# Mutating a nanobody against a ribonuclease P protein

An arginine on a β-strand stood out at this site, meeting both acidic and aromatic side chains of the starting nanobody. It belonged to the target, the ribonuclease P protein component from Nitrosomonadaceae.

Target sequence: MRSFTIRFPKTHRLRKAEEFSSVIRFRCSASSEFLQIFAKPNNLSHSRLGVVVAGKIERLAVNRNRVKRLLREVFRARQGDLAGLDIVVRLRNRLSHSNSLNIAGEAERLMVQLQRCRG

Starting nanobody: EVQLLESGGGEVQPGGSLRLSCAASGFTTSDSYDSWYRQAPGKQREWVSEIDSSGKTDYAESVKGRFTISRDNAKNTLYLQMSSLRAEDTAVYYCAKFYVDRSFTIEEHWGQGTLVTVKP

Backbone model:
Amino acid sequence: MRSFTIRFPKTHRLRKAEEFSSVIRFRCSASSEFLQIFAKPNNLSHSRLGVVVAGKIERLAVNRNRVKRLLREVFRARQGDLAGLDIVVRLRNRLSHSNSLNIAGEAERLMVQLQRCRG
Amino acid sequence: EVQLLESGGGEVQPGGSLRLSCAASGFTTSDSYDSWYRQAPGKQREWVSEIDSSGKTDYAESVKGRFTISRDNAKNTLYLQMSSLRAEDTAVYYCAKFYVDRSFTIEEHWGQGTLVTVKP
Repeated sequence: MRSFTIRFPKTHRLRKAEEFSSVIRFRCSASSEFLQIFAKPNNLSHSRLGVVVAGKIERLAVNRNRVKRLLREVFRARQGDLAGLDIVVRLRNRLSHSNSLNIAGEAERLMVQLQRCRG
Repeated sequence: EVQLLESGGGEVQPGGSLRLSCAASGFTTSDSYDSWYRQAPGKQREWVSEIDSSGKTDYAESVKGRFTISRDNAKNTLYLQMSSLRAEDTAVYYCAKFYVDRSFTIEEHWGQGTLVTVKP
């Protein structure tokens, strides 16, 4: 499993609870049926990403980790468009197999909306 | 500690209406994302609707135009007005509150649910 995981660099991840909460409390967000994305300007030349999946949405830890890996890959592919933003992605609806095929398109549409969070 | 209590569930005929309430007690904040979920028998829990911290509302496609979410901050109560009910709306409905507390902890709280049954 770990040998096939696409790594998101350590400097490009939100890691501390206060970092997640700082983004959420900025109150700039965009949402779709499955994703809720919060964004806050940072003073970096790159983006940082945190992912939230609640246990009530995905009960099994293995599934939560699979979803987190999927979402990190989707955002890694677009991180140039997100430079200068700290991002928290929250899964707010359970993904089925078919909905997982569409999640990248949802994320792309939301990334356009998130540009308004720059000011 | 935040506690959420749903009410207003019951039996209704197809095409009928119900209003669900979710009373919050304990620490409260208007800076929350309040939502309704539902879980039909033998199914996974699914998102129904959310009202964000600014009051903007959003709905799952399956309930758009039939359900209305609202919030009364003075009463610390979240509502779901359901109309044009269908058999597939039969489920236990849960409210959830998502927010950041004053200790910068991300909090997510869920009620115990209220049953809505739409008779065939």

Structures and binding changes alike came from computation, not lab measurement. Numbering runs sequentially along each chain, not by an antibody scheme. Every mutation was in the binder, and each round built on the best design so far, the baseline.

## Round 1: Asp31Ile/Asp58Ser

Asp31 in CDR1 had formed a salt bridge with target Arg27, and Asp58 in CDR2 another with target Arg92. Predicted affinity for the variant went up, and it became the baseline.

Ile31 lay against target Arg25 and Arg27, while Ser58 hydrogen-bonded to target Arg92, which also gained contact with binder Tyr37. Arginine's hydrocarbon stem offers a packing surface, which may have helped, though neither mutation was tested alone.

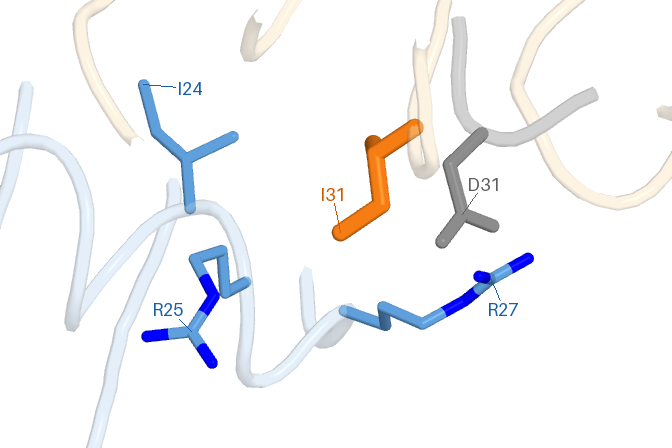
Asp31Ile near target Ile24, Arg25 and Arg27, with the old side chain gray, the new one orange and the target's residues blue. These views use one predicted model apiece and draw its polar contacts as dashes; the text follows the consensus of the predictions, so the two can differ.

## Round 2: Ser58Tyr/Phe104Tyr

Ser58 had bonded to target Arg92; Phe104 in CDR3 had leaned on target Arg25 and made a backbone hydrogen bond to Ser21. The short version: much worse predicted binding.

Tyr58 instead touched target Ser31, and Tyr104 target Glu18 and Ser21. Trading hydrogen bonds and arginine contacts for this packing probably hurt.

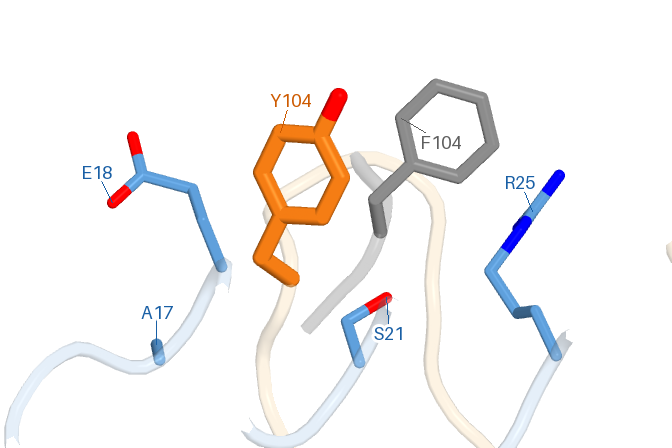
Phe104Tyr beside target Glu18, Ser21 and Arg25.

## Round 3: Phe98Arg/Phe104Val

Phe98 in CDR3 had nestled against target Ile24, Phe38 and Arg90, and Phe104 against target Arg25. The computed guess was that this pair greatly weakened binding. No reliable complex emerged, but a positive charge beside target Arg90 was a plausible liability.

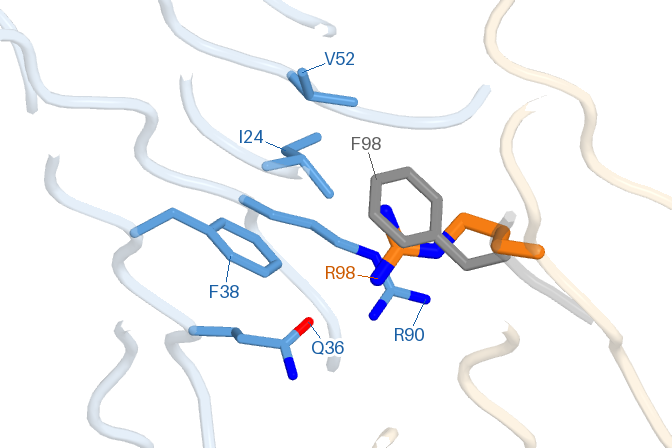
Phe98Arg, overlaid on the baseline pose, among target Ile24, Phe38 and Arg90.

## Round 4: Ile31Trp/Glu50Gln

Ile31 had touched target Arg25 and Arg27. Glu50 in CDR2 had hydrogen-bonded to target Gln36 and formed salt bridges with Arg90 and Arg92. Once mutated, the binder was expected to hold far more loosely.

Its placement was uncertain. Glutamine cannot form salt bridges, although tryptophan's bulk may also have mattered.

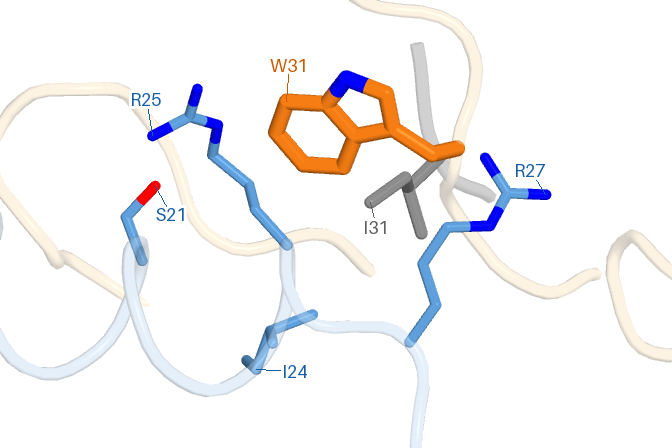
Ile31Trp, overlaid on the baseline pose, near target Arg25 and Arg27.

## Round 5: Phe98Glu/Phe104Gly

These phenylalanines had together covered target Ile24, Arg25, Phe38 and Arg90. The predicted call was sharply reduced binding, with no dependable geometry. Glutamate probably suited the greasy patch poorly despite the nearby arginine, and glycine may have loosened CDR3.

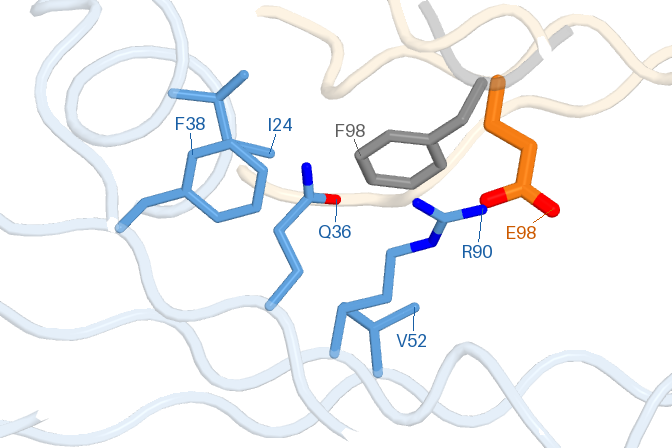
Phe98Glu, overlaid on the baseline pose, among target Ile24, Phe38 and Arg90.

## Round 6: Ser53Asp/Ile106Ser

Ser53 in CDR2 had grazed target Arg27, and Ile106 in CDR3 had rested on the target's helical Phe20, Ser21 and Ile24. Predicted affinity stayed about the same, so the baseline stood.

Asp53 gained a salt bridge to target Arg27, while Ser106 hardly reached the helix. A gain and a loss may have cancelled.

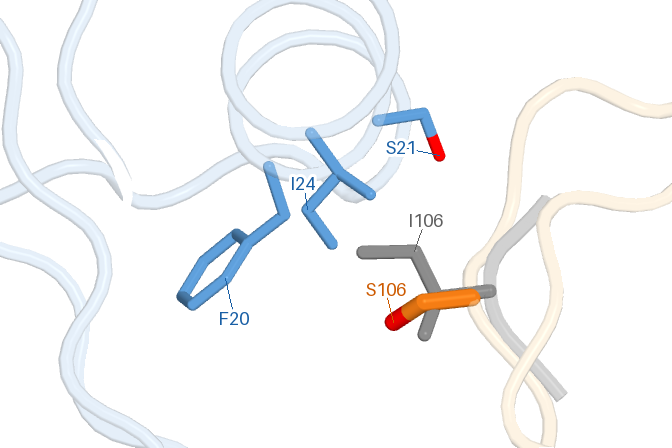
Ile106Ser beside target Phe20, Ser21 and Ile24.

## Round 7: Ser58Asp/Phe98Leu/Val100Ile

Ser58 had bonded to target Arg92, Phe98 had covered the patch around target Phe38, and Val100 in CDR3 had touched target Ile24 and Arg25. In short, modelled binding was far worse.

The contacts could not be assigned. Since the starting design had accommodated Asp58, I suspected the lost ring or crowding at position 100.

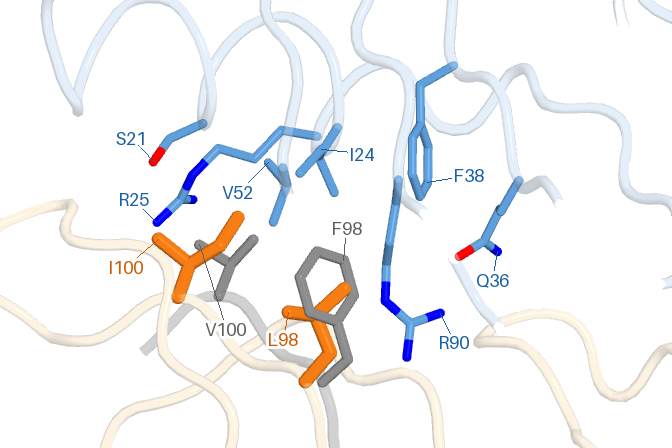
Val100Ile and Phe98Leu near target Ile24, Arg25, Phe38 and Arg90.

## Round 8: Glu50Tyr/Ser53Glu

Glu50 had paired with target Arg90 and Arg92, while Ser53 had brushed target Arg27. The expectation was that these mutations weakened binding severely. No trustworthy arrangement appeared, perhaps because a bulky neutral ring could not replace the carboxylate serving those paired arginines.

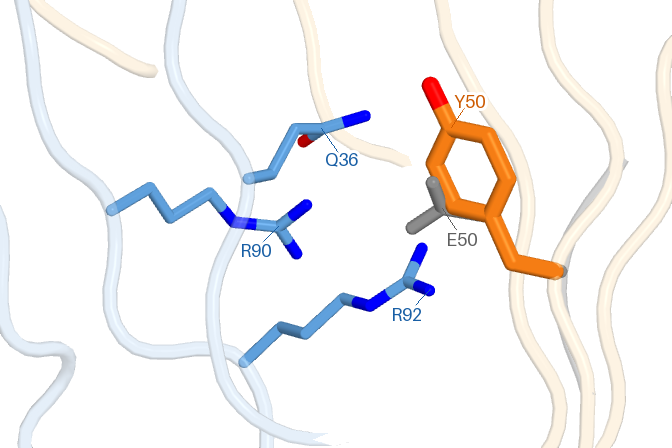
Glu50Tyr, overlaid on the baseline pose, near target Gln36, Arg90 and Arg92.

## Round 9: Phe98Lys/Val100Gln

Both original side chains had pressed against target Ile24. With the replacements in, the binder was predicted to attach much more weakly, and found no clear orientation. Burying polar groups against isoleucine probably cost hydration with little in return.

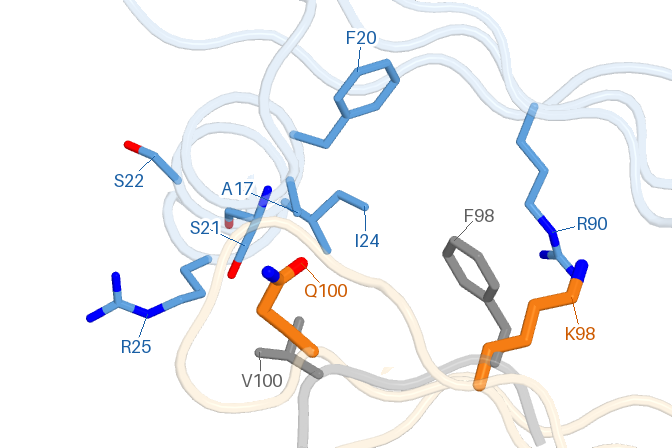
Val100Gln and Phe98Lys, overlaid on the baseline pose, near target Ile24, Arg25 and Arg90.

## Round 10: Thr29Asp/Phe104Asn

Thr29 in CDR1 had lacked a consistent partner, while Phe104 had contacted target Ser21 and Arg25. The predicted call was enhanced binding, and both mutations joined the baseline.

Asn104 and the binder's Asp101 backbone hydrogen-bonded to target Arg25, and binder Glu108 to the backbone of target Gly55. These bonds may have outweighed some lost helix packing. Asp29 found no steady partner either, though its charge might have complemented the basic site from a distance.

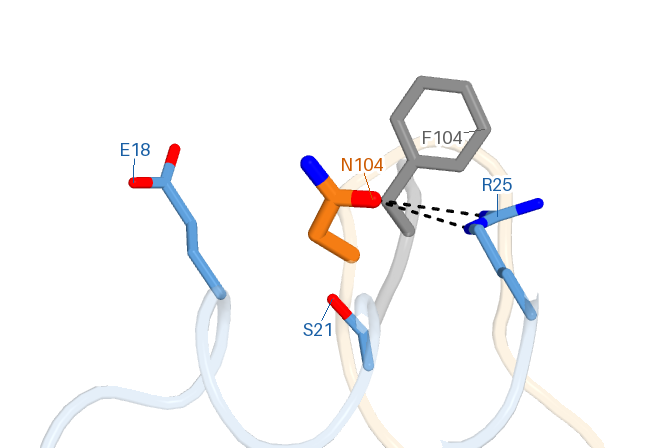
Phe104Asn beside target Glu18, Ser21 and Arg25.

## Round 11: Glu50Ser/Asn104Ser

Glu50 had engaged target Gln36, Arg90 and Arg92, and Asn104 target Arg25. Predicted affinity fell steeply, leaving no credible complex to inspect. The serines were probably too short to preserve those interactions, and position 50 also lost its charge.

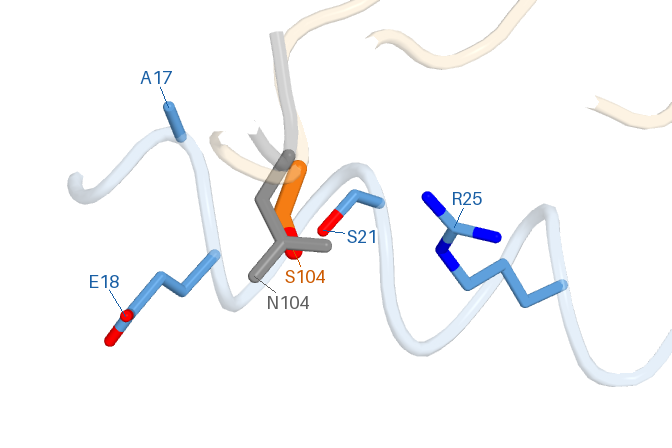
Asn104Ser, overlaid on the baseline pose, near target Ser21 and Arg25.

## Round 12: Ile31Asp/Phe98Thr

Ile31 had rested on target Arg27, and Phe98 on target Ile24, Phe38 and Arg90. The short version: far poorer expected binding, with placement unresolved. Asp31 merely restored the starting residue, so threonine's small surface seemed the likelier cause of so large a drop.

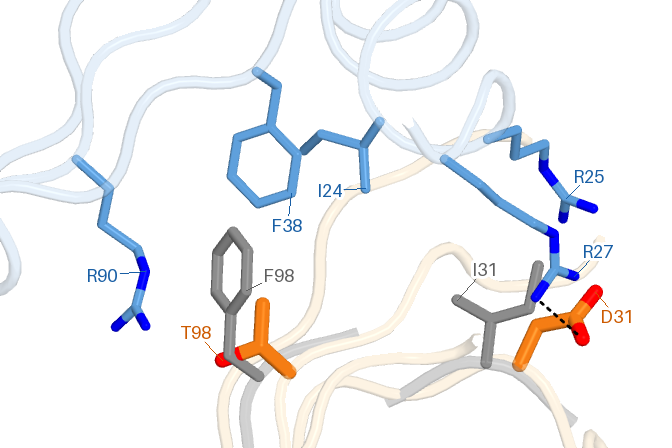
Phe98Thr and Ile31Asp near target Ile24, Arg27, Phe38 and Arg90.

## Round 13: Ser53Pro/Ser54Asp/Phe98Trp

Ser53 had made a backbone hydrogen bond to target Arg27, which neighboring Ser54 only skimmed. Phe98 had contacted target Ile24, Phe38 and Arg90. The computed guess was that the trio strengthened binding, and it became the baseline.

Trp98 kept the same partners, Pro53 scarcely met target Arg27, and Asp54 formed a salt bridge with it. Binder Asn104 added a hydrogen bond to target Ser21, while binder Gln44 lost one to target Arg94. The broader ring, the new charge pair or a stiffer CDR2 could each have contributed.

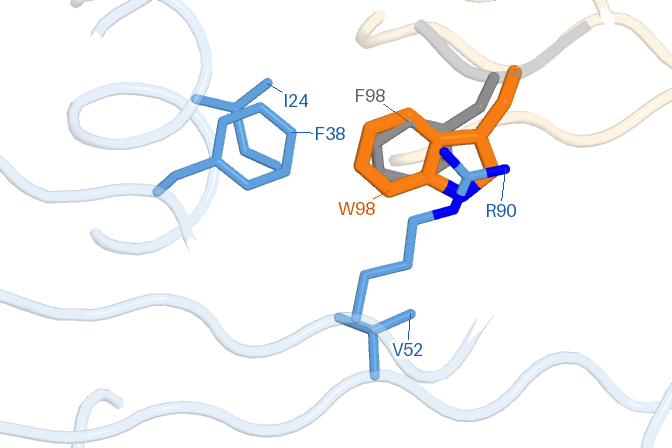
Phe98Trp among target Ile24, Phe38, Val52 and Arg90.

## Round 14: Glu50Asn/Asn104Asp

Glu50 had bridged target Arg90 and Arg92; Asn104 had touched target Glu18 and bonded to Ser21 and Arg25. So altered, the binder was modelled as binding far more loosely.

No convincing structure resulted. Plausibly, negative charge had left a place that needed it and arrived where target Glu18 repelled it.

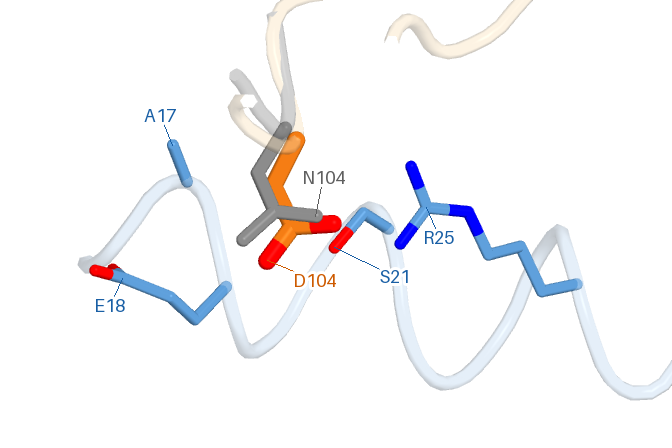
Asn104Asp, overlaid on the baseline pose, near target Glu18, Ser21 and Arg25.

## Round 15: Tyr33Glu/Glu50Arg

Tyr33 in CDR1 had lain against target Gln36 and Phe38, with Glu50 holding target Arg90 and Arg92. The predicted call was drastically reduced binding, without a settled orientation. Repulsion between arginines probably compounded the loss of aromatic packing.

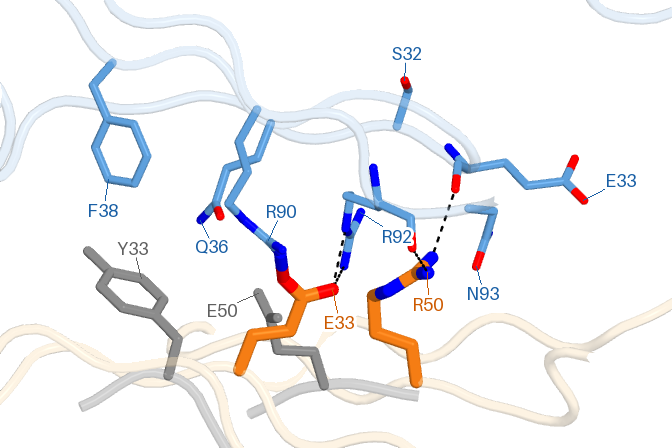
Glu50Arg and Tyr33Glu near target Gln36, Phe38, Arg90 and Arg92.

## Round 16: Tyr33Thr/Ile106Val/Glu108Leu

Tyr33 had covered target Gln36 and Phe38, Ile106 had met target Phe20 and Ile24, and Glu108 in CDR3 had grazed target Ala54. Predicted affinity went down.

Thr33 hydrogen-bonded to target Gln36 but missed Phe38, and binder Glu50 lost its own bond to that glutamine. Val106 exchanged target Ile24 for Ser21, while Leu108 remained peripheral. Thinner hydrophobic coverage seemed to outweigh new contacts elsewhere.

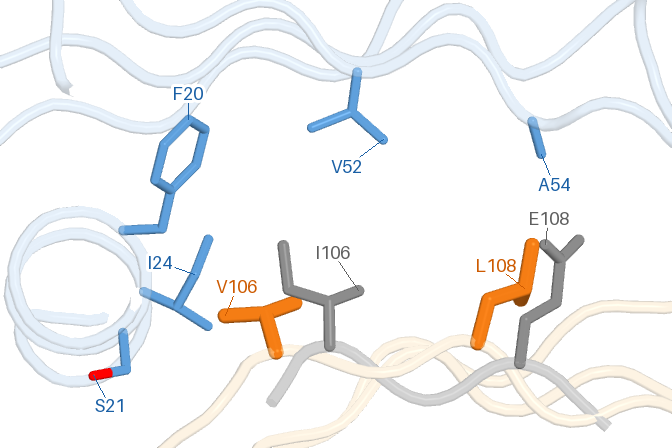
Ile106Val and Glu108Leu near target Phe20, Ile24 and Ala54.

## Round 17: Ser58Asp/Trp98Glu/Asn104Gly

Ser58 had bonded to target Arg92, Trp98 had covered the patch around target Phe38, and Asn104 had bonded to target Ser21 and Arg25. In brief, predicted binding was much worse. The geometry was unreliable, but as in round 5, a charge replacing the ring was a reasonable suspect.

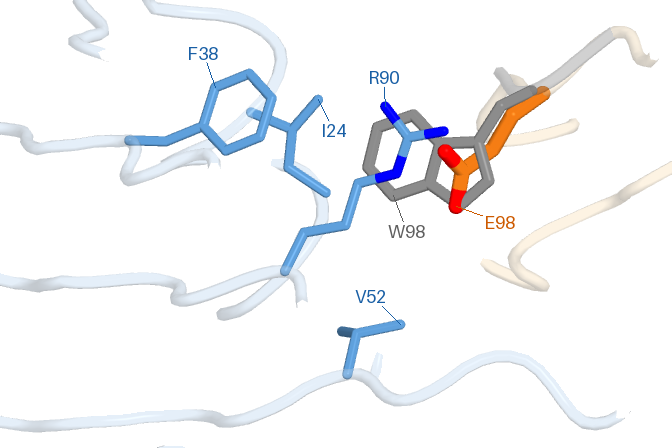
Trp98Glu, overlaid on the baseline pose, among target Ile24, Phe38 and Arg90.

## Round 18: Tyr33Asp/Ser58Tyr/Ile106Pro

Tyr33 had touched target Gln36 and Phe38, Ser58 target Arg92, and Ile106 target Phe20 and Ile24. The expectation was greatly weakened binding.

Asp33 bonded to target Gln36 in place of binder Glu50, Tyr58 lay on target Ser31 and Arg92 without serine's hydrogen bond, and Pro106 only skimmed the helix. Reduced packing against target Phe38 and Ile24 probably contributed.

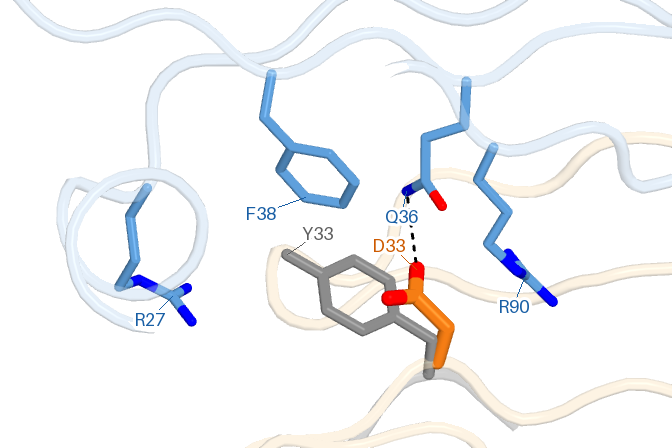
Tyr33Asp near target Gln36, Phe38 and Arg90.

## Round 19: Asp54Ser/Trp98Thr/Asn104Gly

Asp54 had paired with target Arg27, Trp98 had sat against target Ile24, Phe38 and Arg90, and Asn104 had bonded to the target helix. With all three replaced, the binder was predicted to hold far less tightly.

It could not be placed with confidence, presumably because a salt bridge, a ring and side-chain hydrogen bonds vanished together.

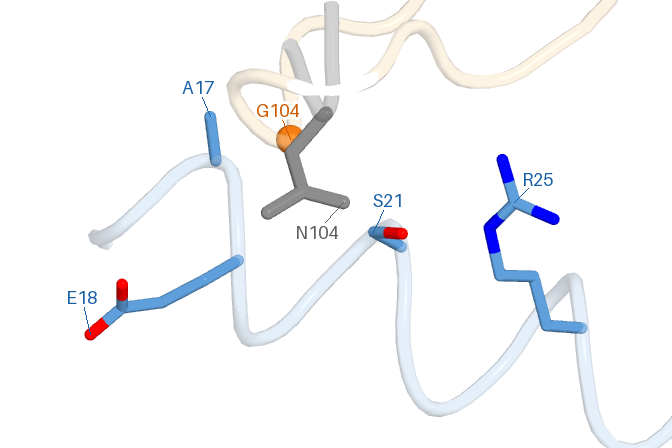
Asn104Gly beside target Glu18, Ser21 and Arg25.

## What this target wants from a binder

The best design came from round 13 and carried Thr29Asp/Asp31Ile/Ser53Pro/Ser54Asp/Asp58Ser/Phe98Trp/Phe104Asn. Its interface was confidently modelled, and its predicted binding far exceeded the starting design's.

Final sequence: EVQLLESGGGEVQPGGSLRLSCAASGFTDSISYDSWYRQAPGKQREWVSEIDPDGKTSYAESVKGRFTISRDNAKNTLYLQMSSLRAEDTAVYYCAKWYVDRSNTIEEHWGQGTLVTVKP

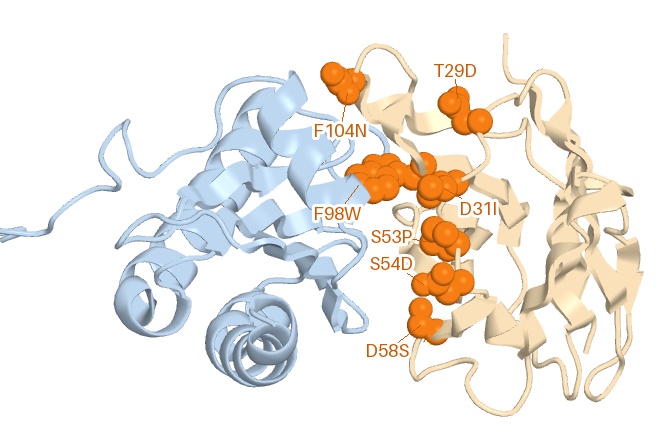
The whole final complex, with the target pale blue, the binder pale orange and side chains changed from the start as orange spheres.

The predictions favored an aromatic ring at binder position 98, against target Ile24, Phe38 and Arg90, and glutamate at 50, facing target Gln36, Arg90 and Arg92. Every variant lacking either fared far worse, although each carried other mutations too.

Around that core, they favored binder Tyr33 over target Phe38 and hydrophobic Val100 and Ile106 along the target helix. At the edges, they preferred binder Ile31 and Asp54 beside target Arg27, small Ser58 beside target Arg92, and neutral, hydrogen-bonding Asn104 beside target Ser21 and Arg25. The binder's framework Tyr37 and Trp47 also contacted the target's Arg92 loop but were never varied.

The predictions argued against neutralizing or reversing the charge at binder position 50, putting small or charged residues at 98, and shrinking 33 and 106 together. Even on this arginine-rich surface, acids appeared useful where they could meet an arginine without displacing hydrophobic packing.